# Shaping a nanobody against a manganese transport regulator

The target, a manganese transport regulator from Bacillota: MATEDFFTFSEYMKKEYDTLTASMEDYLEMIYRLSQQIGFTRIHELAKALNVQPPSATKMVQKLSELKFVNYEKYGIIILTDSGKTMGKYLLKRHNIIEGFFKVLGISDSVLEQTEKVEHTISNETVEYMEDFISFIQERPDIISDFDLFRKNRKNK

The starting nanobody: DVQLVESGGGLVQPGGSLRLSCAASGRTFSLYAMGWFRQAPGKAREFVVAINSEGETKDAVSLEGRFTISRDNAKNTVYLQINSLRPEDTAVYYCASDTSFLELLPFNERMYDYWGQGTLVTVSS

Folding the sequences together gives this model.
Amino acid sequence: MATEDFFTFSEYMKKEYDTLTASMEDYLEMIYRLSQQIGFTRIHELAKALNVQPPSATKMVQKLSELKFVNYEKYGIIILTDSGKTMGKYLLKRHNIIEGFFKVLGISDSVLEQTEKVEHTISNETVEYMEDFISFIQERPDIISDFDLFRKNRKNK
Amino acid sequence: DVQLVESGGGLVQPGGSLRLSCAASGRTFSLYAMGWFRQAPGKAREFVVAINSEGETKDAVSLEGRFTISRDNAKNTVYLQINSLRPEDTAVYYCASDTSFLELLPFNERMYDYWGQGTLVTVSS
């Protein structure tokens, strides 16, 4: 019987995470976002969304293809592999959890900028705790109101 | 950027029903959590119902299940079905989207990034 490396989702994500740079993560997350409705995206759409030049996007997409996260097809078409979809979904979820944590705190300015600055460095375990905290708080609107009042009272002093 | 446009508001009789629609822009609509809020004259805006990307829903308990949300990802649209309308349901109804919580059902308005301009529902007495 063949032995395969069957990783739990958490173990799989840790292994793949250790091989990705922050820039690669940004690309893969964006490819996932852009691919949702029609199953693919294109170099020019990706470059526009990331505010980079098309040659830079092509070089990075080729690197992601070498890592087997995407298939780079004719005419600039980019299609996620199964592992690319799994990783892209995780990266988007991580981004959303961190952004949501800032929103729960009541931060409205620069939430996206702050999220993007920290998301590549926060561990899986920390993201899981952040998700649990958000879930806990959202089911307790009285705690949210009390926190808002607490903050308001501190600012008035 | 997501643009949201509500429609379907109007004057209805008590006990009647109404279906509101919210058309959303953007190719990532299927990833959004969507919600409905309302604001009666002189009151704070309040949560009505939400639906996540997986189709799970949560409604405000005080509304006694009279409000049902659904989504059609092919049309980039969410719906609010309002049944057994009462005069206190008179309000501007807002559609909102939250791109941060694909699996969560936020009911605090500060979690929602994008908002429509609202559609007025008036329930006559």

The site is mostly helical, taking in target residues around Y32–E45, K89–G106 and E131–D148. Numbering runs sequentially along each chain, without an antibody scheme. All structures and outcomes here come from computational prediction, and none is measured. Each step is compared with the incumbent, the best design so far.

## The binder's CDR loops

The starting design has no reliable pose, so its contacts are unknown. What does R27S do in CDR1? The score is essentially unchanged, and the substitution is set aside. The pose remains uncertain.

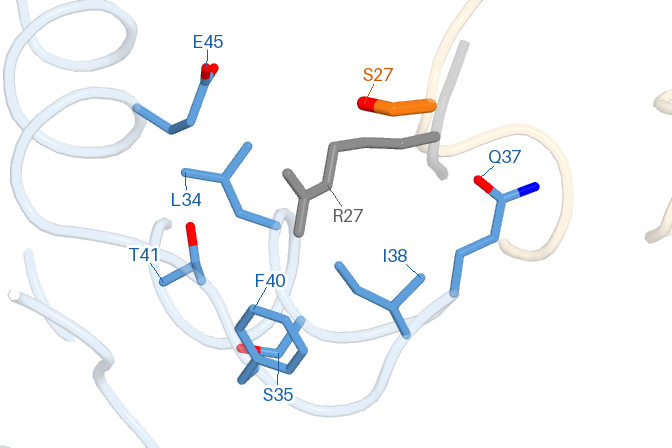
R27S near target Q37 and E45, with the old side chain gray, the new one orange and target residues blue. These views use one predicted model apiece and draw its polar contacts as dashes; the text follows the consensus of the predictions, so the two can differ.

How does L31K/N108Y/D113E, spanning CDR1 and CDR3, compare? It scores below the incumbent. With neither design reliably placed, contacts offer no explanation.

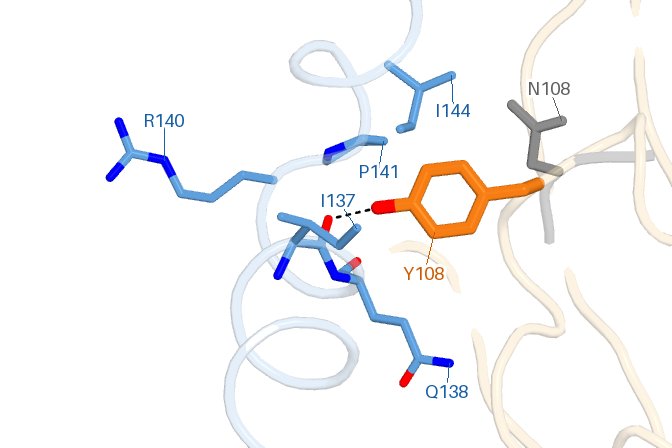
N108Y near target Q138, P141 and I144.

What about K58R/T99I/N108H, in CDR2 and CDR3? Predicted affinity is higher, and this becomes the incumbent. A pose emerges: binder R58 packs against target Q138 and hydrogen-bonds to its backbone, H108 rests on target I144, and I99 grazes target R33 and N96. Any of the three could be responsible.

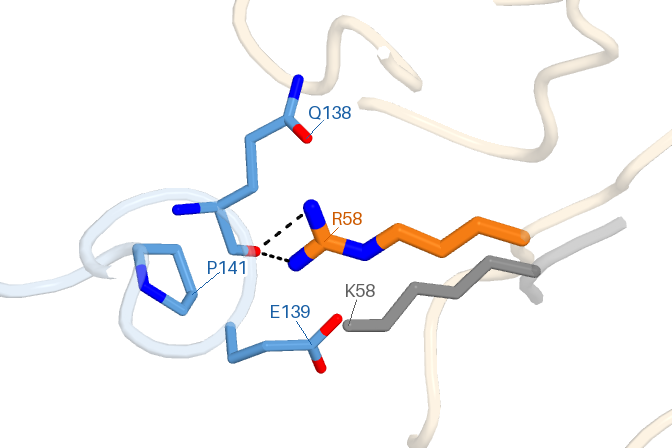
K58R near target Q138 and E139.

## CDR3 along the target's helices

Binder L102 lies against target L92, F107 against I137, Q138, P141 and I144, and M111 against V104. What follows from L102Y/F107W/M111Q? Computed binding goes down sharply, and the pose becomes unreliable. Larger rings may crowd these largely nonpolar patches, or glutamine may be too polar for its neighbor.

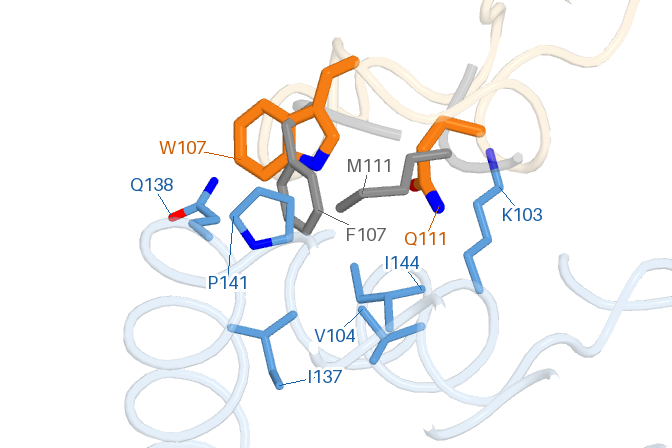
F107W/M111Q near target V104, Q138 and I144.

Binder S100 hydrogen-bonds to target E99 and, through its backbone, to N96. Does S100R suit this spot? It is inferior by the score, with no dependable pose. Arginine could in principle pair with the glutamate, but probably lacks room.

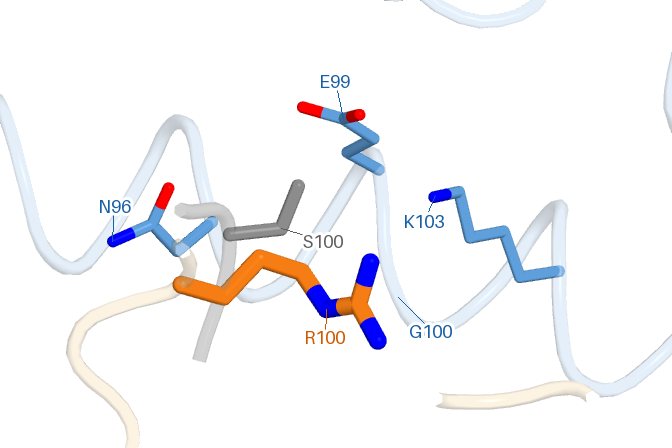
S100R near target N96 and E99.

Binder L31 touches target R33 and Q36, and L102 touches L92. Binder R110 bonds to the backbone of target K103 and V104 and forms a salt bridge with D148. How does L31I/L102I/R110E fare? Predicted affinity is much lower, and the pose is lost. Repulsion between the new glutamate and target D148 is one plausible cause.

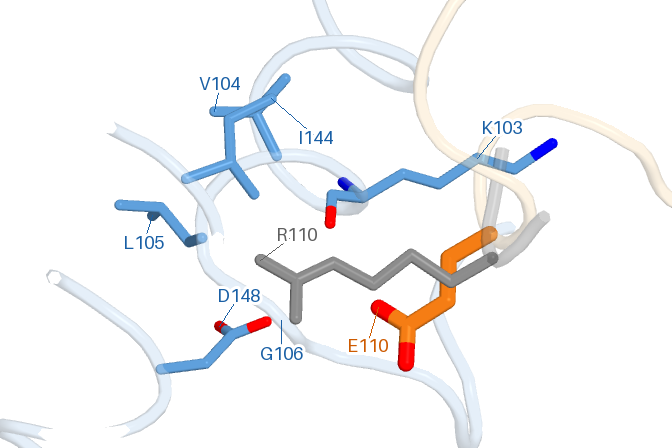
R110E near target K103, V104 and D148.

S100G/L102I/M111L revisits the binder residues touching target N96 and E99, L92, and V104, respectively. What happens? It scores above the incumbent and replaces it. Binder G100 keeps the backbone bond to target N96, I102 still meets L92, and L111 spreads across target G100, K103 and V104. Salt bridges appear from binder E54 to target K89 and from binder R58 to target E139. Compact side chains may let the loop seat better, and L102I is evidently tolerable in this company.

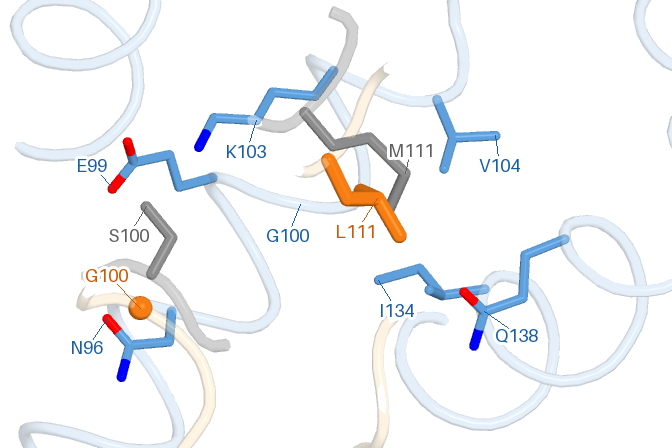
M111L/S100G near target N96, G100, K103 and V104.

R58F/G100Y/R110K alters the binder residues that bond to target E139, N96 and D148. Where does it land? It falls far below the incumbent by the score, without a credible pose. Phenylalanine cannot form a salt bridge, and tyrosine may be too large for glycine's place, though neither effect is isolated.

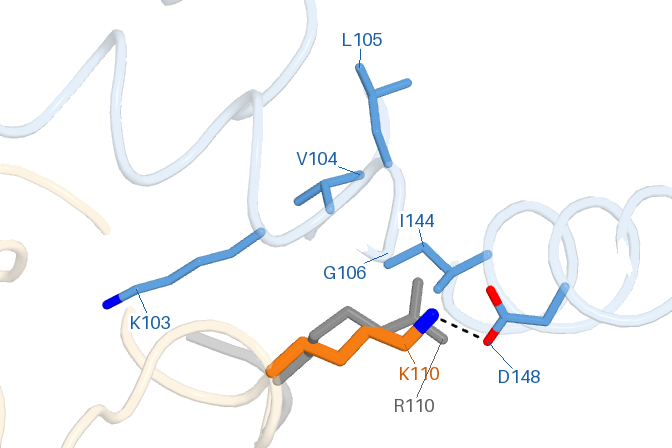
R110K near target V104 and D148.

Binder R110 packs on target K103, V104 and G106, besides bonding to the V104 backbone and D148. What does R110V do alone? Computed binding holds about level, and the incumbent stays. Valine retains only the packing on target K103 and V104, so the salt bridge appears dispensable.

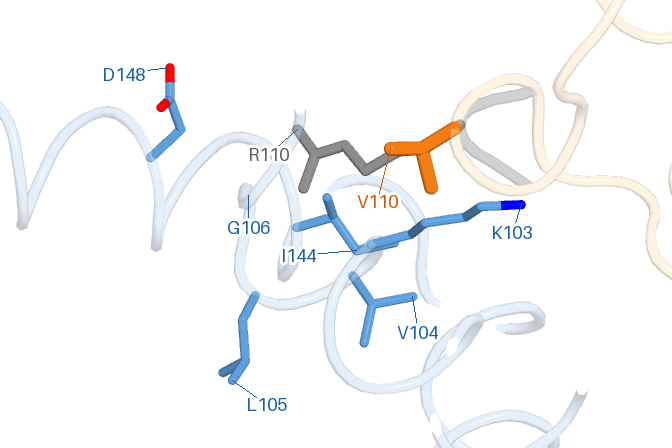
R110V near target K103, V104 and D148.

Binder L31 meets target R33 and Q36, R58 pairs with E139, and F107 lies on Q138 and E139. What comes of L31K/R58K/F107D? Predicted affinity is far lower, and no stable placement remains. Aspartate beside target E139 may be repelled, but either lysine could also contribute.

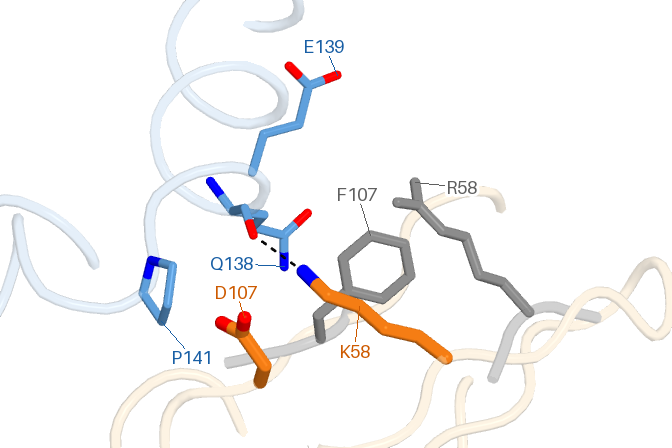
F107D/R58K near target Q138 and E139.

Binder L111 nestles against target G100, K103 and V104. How does L111Y compare? This single substitution scores far below the incumbent and leaves the pose uncertain. The patch accepts methionine or leucine, so a rigid ring with a polar tip probably fits poorly.

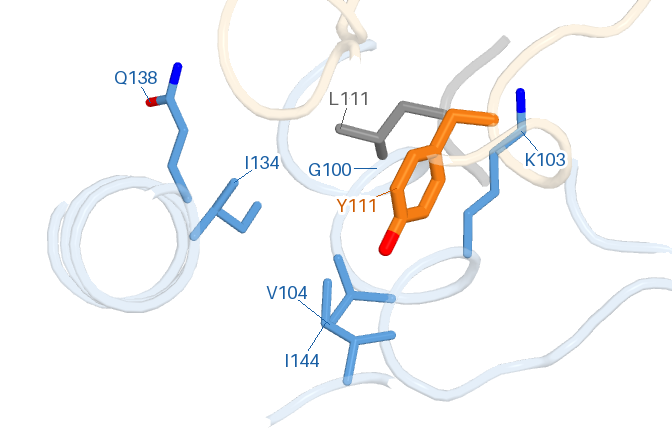
L111Y near target G100, K103 and V104.

Binder F101 only brushes target N96 and G100, while L105 bonds through its backbone to target Q138. What does F101W/L105I bring? Computed binding goes up, and both substitutions are carried forward. Binder W101 packs on target N96 and I134, I105 keeps the backbone bond, and D98 gains a hydrogen bond to N96. The larger ring plausibly fills spare space, although it is not tested alone.

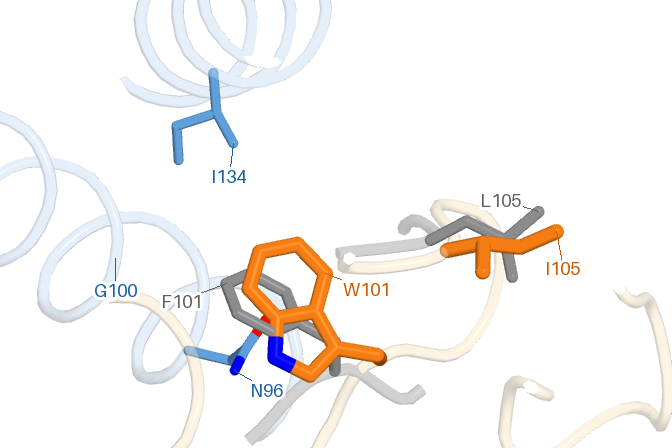
F101W/L105I near target N96, G100 and I134.

## CDR1 and its neighbors

Binder L31 now contacts target Y32, R33, Q36 and L92. Binder E54 skims target K89, and D98 bonds to N96 and K103. What is the effect of L31H/E54M/D98E? The design is markedly inferior by the score. Of leucine's partners, binder H31 keeps only Q36, adding a hydrogen bond. Binder M54 finds no lasting contact, and E98 retains K103 but loses N96. The new polar bond seemingly cannot offset these losses.

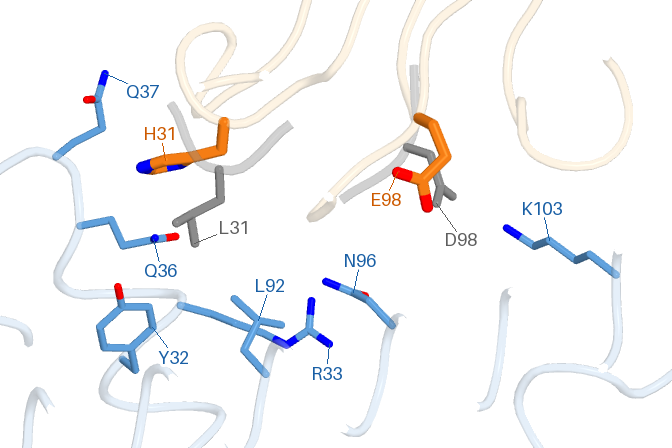
L31H/D98E near target Y32, Q36, N96 and K103.

Binder T28 rests on target R33, L31 on the patch around Y32, and L104 on S135. How does T28V/L31F/L104W do? Computed binding goes down steeply. Binder W104 gains contacts with target E131 and I134, but V28 disengages and F31 loses Y32 and R33. The salt bridge from binder R27 to target E45 also disappears, suggesting that CDR1 sits less well.

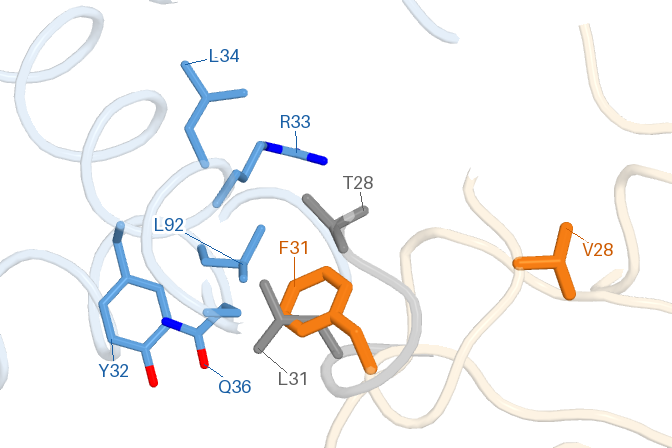
L31F/T28V near target Y32, R33 and L92.

## Around target Q138 and N96

Binder E103 pairs with target K93 but lies near the like-charged E131. Binder P106 grazes target Q138, and F107 covers Q138 and E139. What does E103L/P106M/F107W yield? Predicted affinity is much lower. Binder L103 merely packs on K93, M106 makes no steady contact, and W107 reaches P141 and I144 but loses the backbone bond to Q138. Those lost bonds may matter, as may proline's stiffening of the loop.

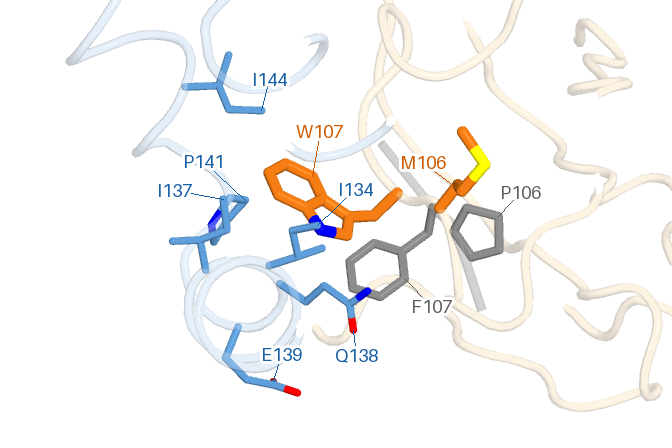
F107W/P106M near target Q138, P141 and I144.

L31E/I105L/F107Y changes the binder leucine beside target Y32 and two residues whose backbones bond to target Q138. What results? It scores far below the incumbent. Binder L105 and Y107 preserve their predecessors' contacts, whereas E31 touches only Q36. Suspicion falls on the glutamate, a poor substitute for nonpolar packing.

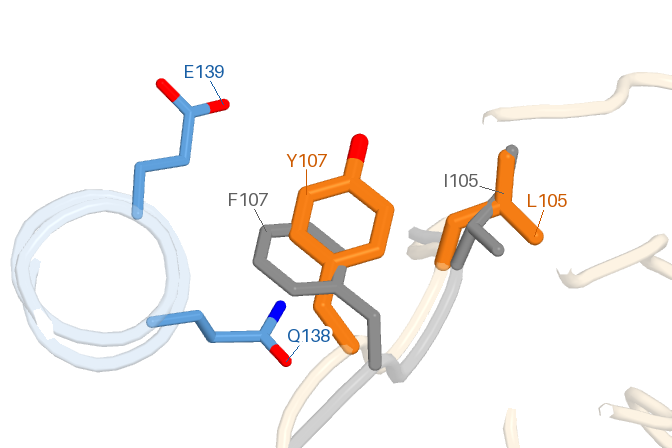
F107Y/I105L near target Q138 and E139.

Binder F107 still packs on target Q138 and E139 and bonds to Q138 through its backbone. What does F107A do? It is superior by the score and becomes the incumbent. Alanine keeps the backbone bond, binder R58 regains its bond to Q138, and the backbones of binder F29 and S30 reach target Q37. Removing the ring may let the whole nanobody settle more favorably.

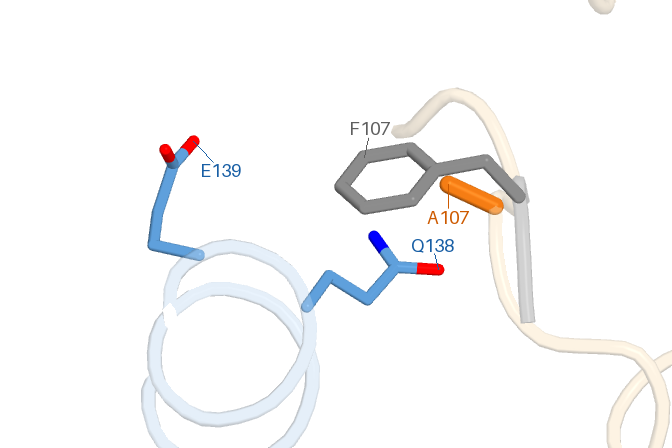
F107A near target Q138 and E139.

Binder T28 lightly touches target R33 and Q37, G100 skims L92, K93 and N96, and I102 packs on K89. How does T28D/G100Q/I102V compare? Computed binding goes down. Binder D28 and Q100 hydrogen-bond to target Q37 and Q36, respectively, and V102 keeps K89. However, binder F29 and S30 lose their bonds to Q37, and L31 leaves Y32. The new bonds may come at the cost of CDR1's fit.

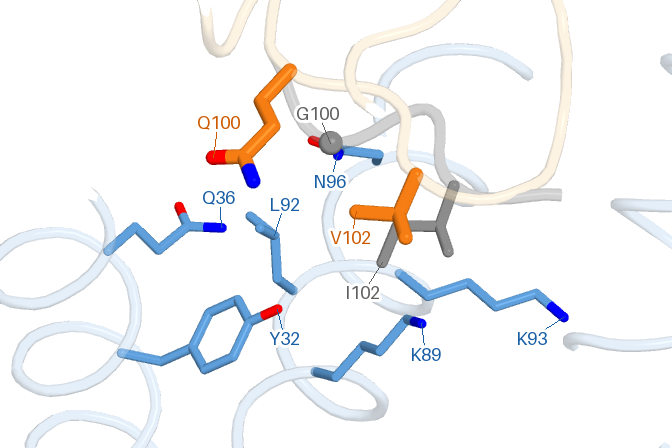
G100Q/I102V near target Q36, K89 and N96.

## What the target favors

The best design carries K58R/T99I/S100G/F101W/L102I/L105I/F107A/N108H/M111L. It scores far above the start and has a confidently predicted interface.

Its sequence: DVQLVESGGGLVQPGGSLRLSCAASGRTFSLYAMGWFRQAPGKAREFVVAINSEGETRDAVSLEGRFTISRDNAKNTVYLQINSLRPEDTAVYYCASDIGWIELIPAHERLYDYWGQGTLVTVSS

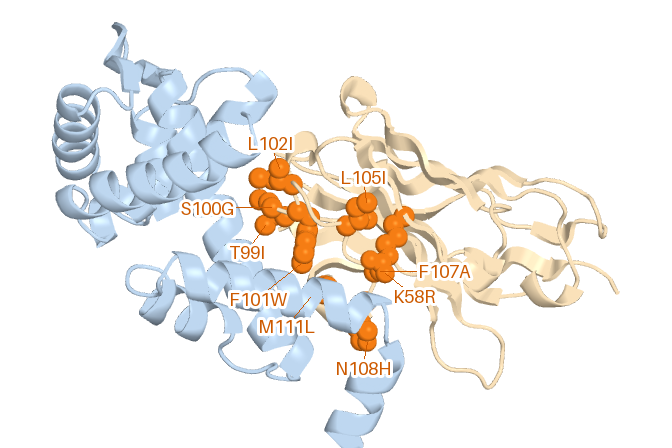
The final complex, with the target pale blue, the binder pale orange and side chains that differ from the start as orange spheres.

The predictions favor nonpolar side chains fitted to the available space: binder L31 against target Y32, R33, Q36 and L92, binder W101 against target N96 and I134, and binder L111 against target G100 and V104. Every design replacing L31 scores lower, though always with other substitutions present. Binder positions 100 and 107 do best small, as glycine and alanine. Binder backbone bonds to target Q37, N96 and Q138 help hold the modelled pose.

Complementary charges surround this packing: binder R27, E54, R58, D98 and E103 meet target E45, K89, E139, K103 and K93, respectively. Their individual worth is uncertain, and binder R110 can give up its salt bridge for valine with little predicted change.

The clearest things to avoid are arginine at binder position 100, tyrosine at 111 and phenylalanine's bulk at 107. More tentatively, the predictions disfavor acids facing target E139 or D148, and new side-chain contacts that come with a loss of CDR1's hold.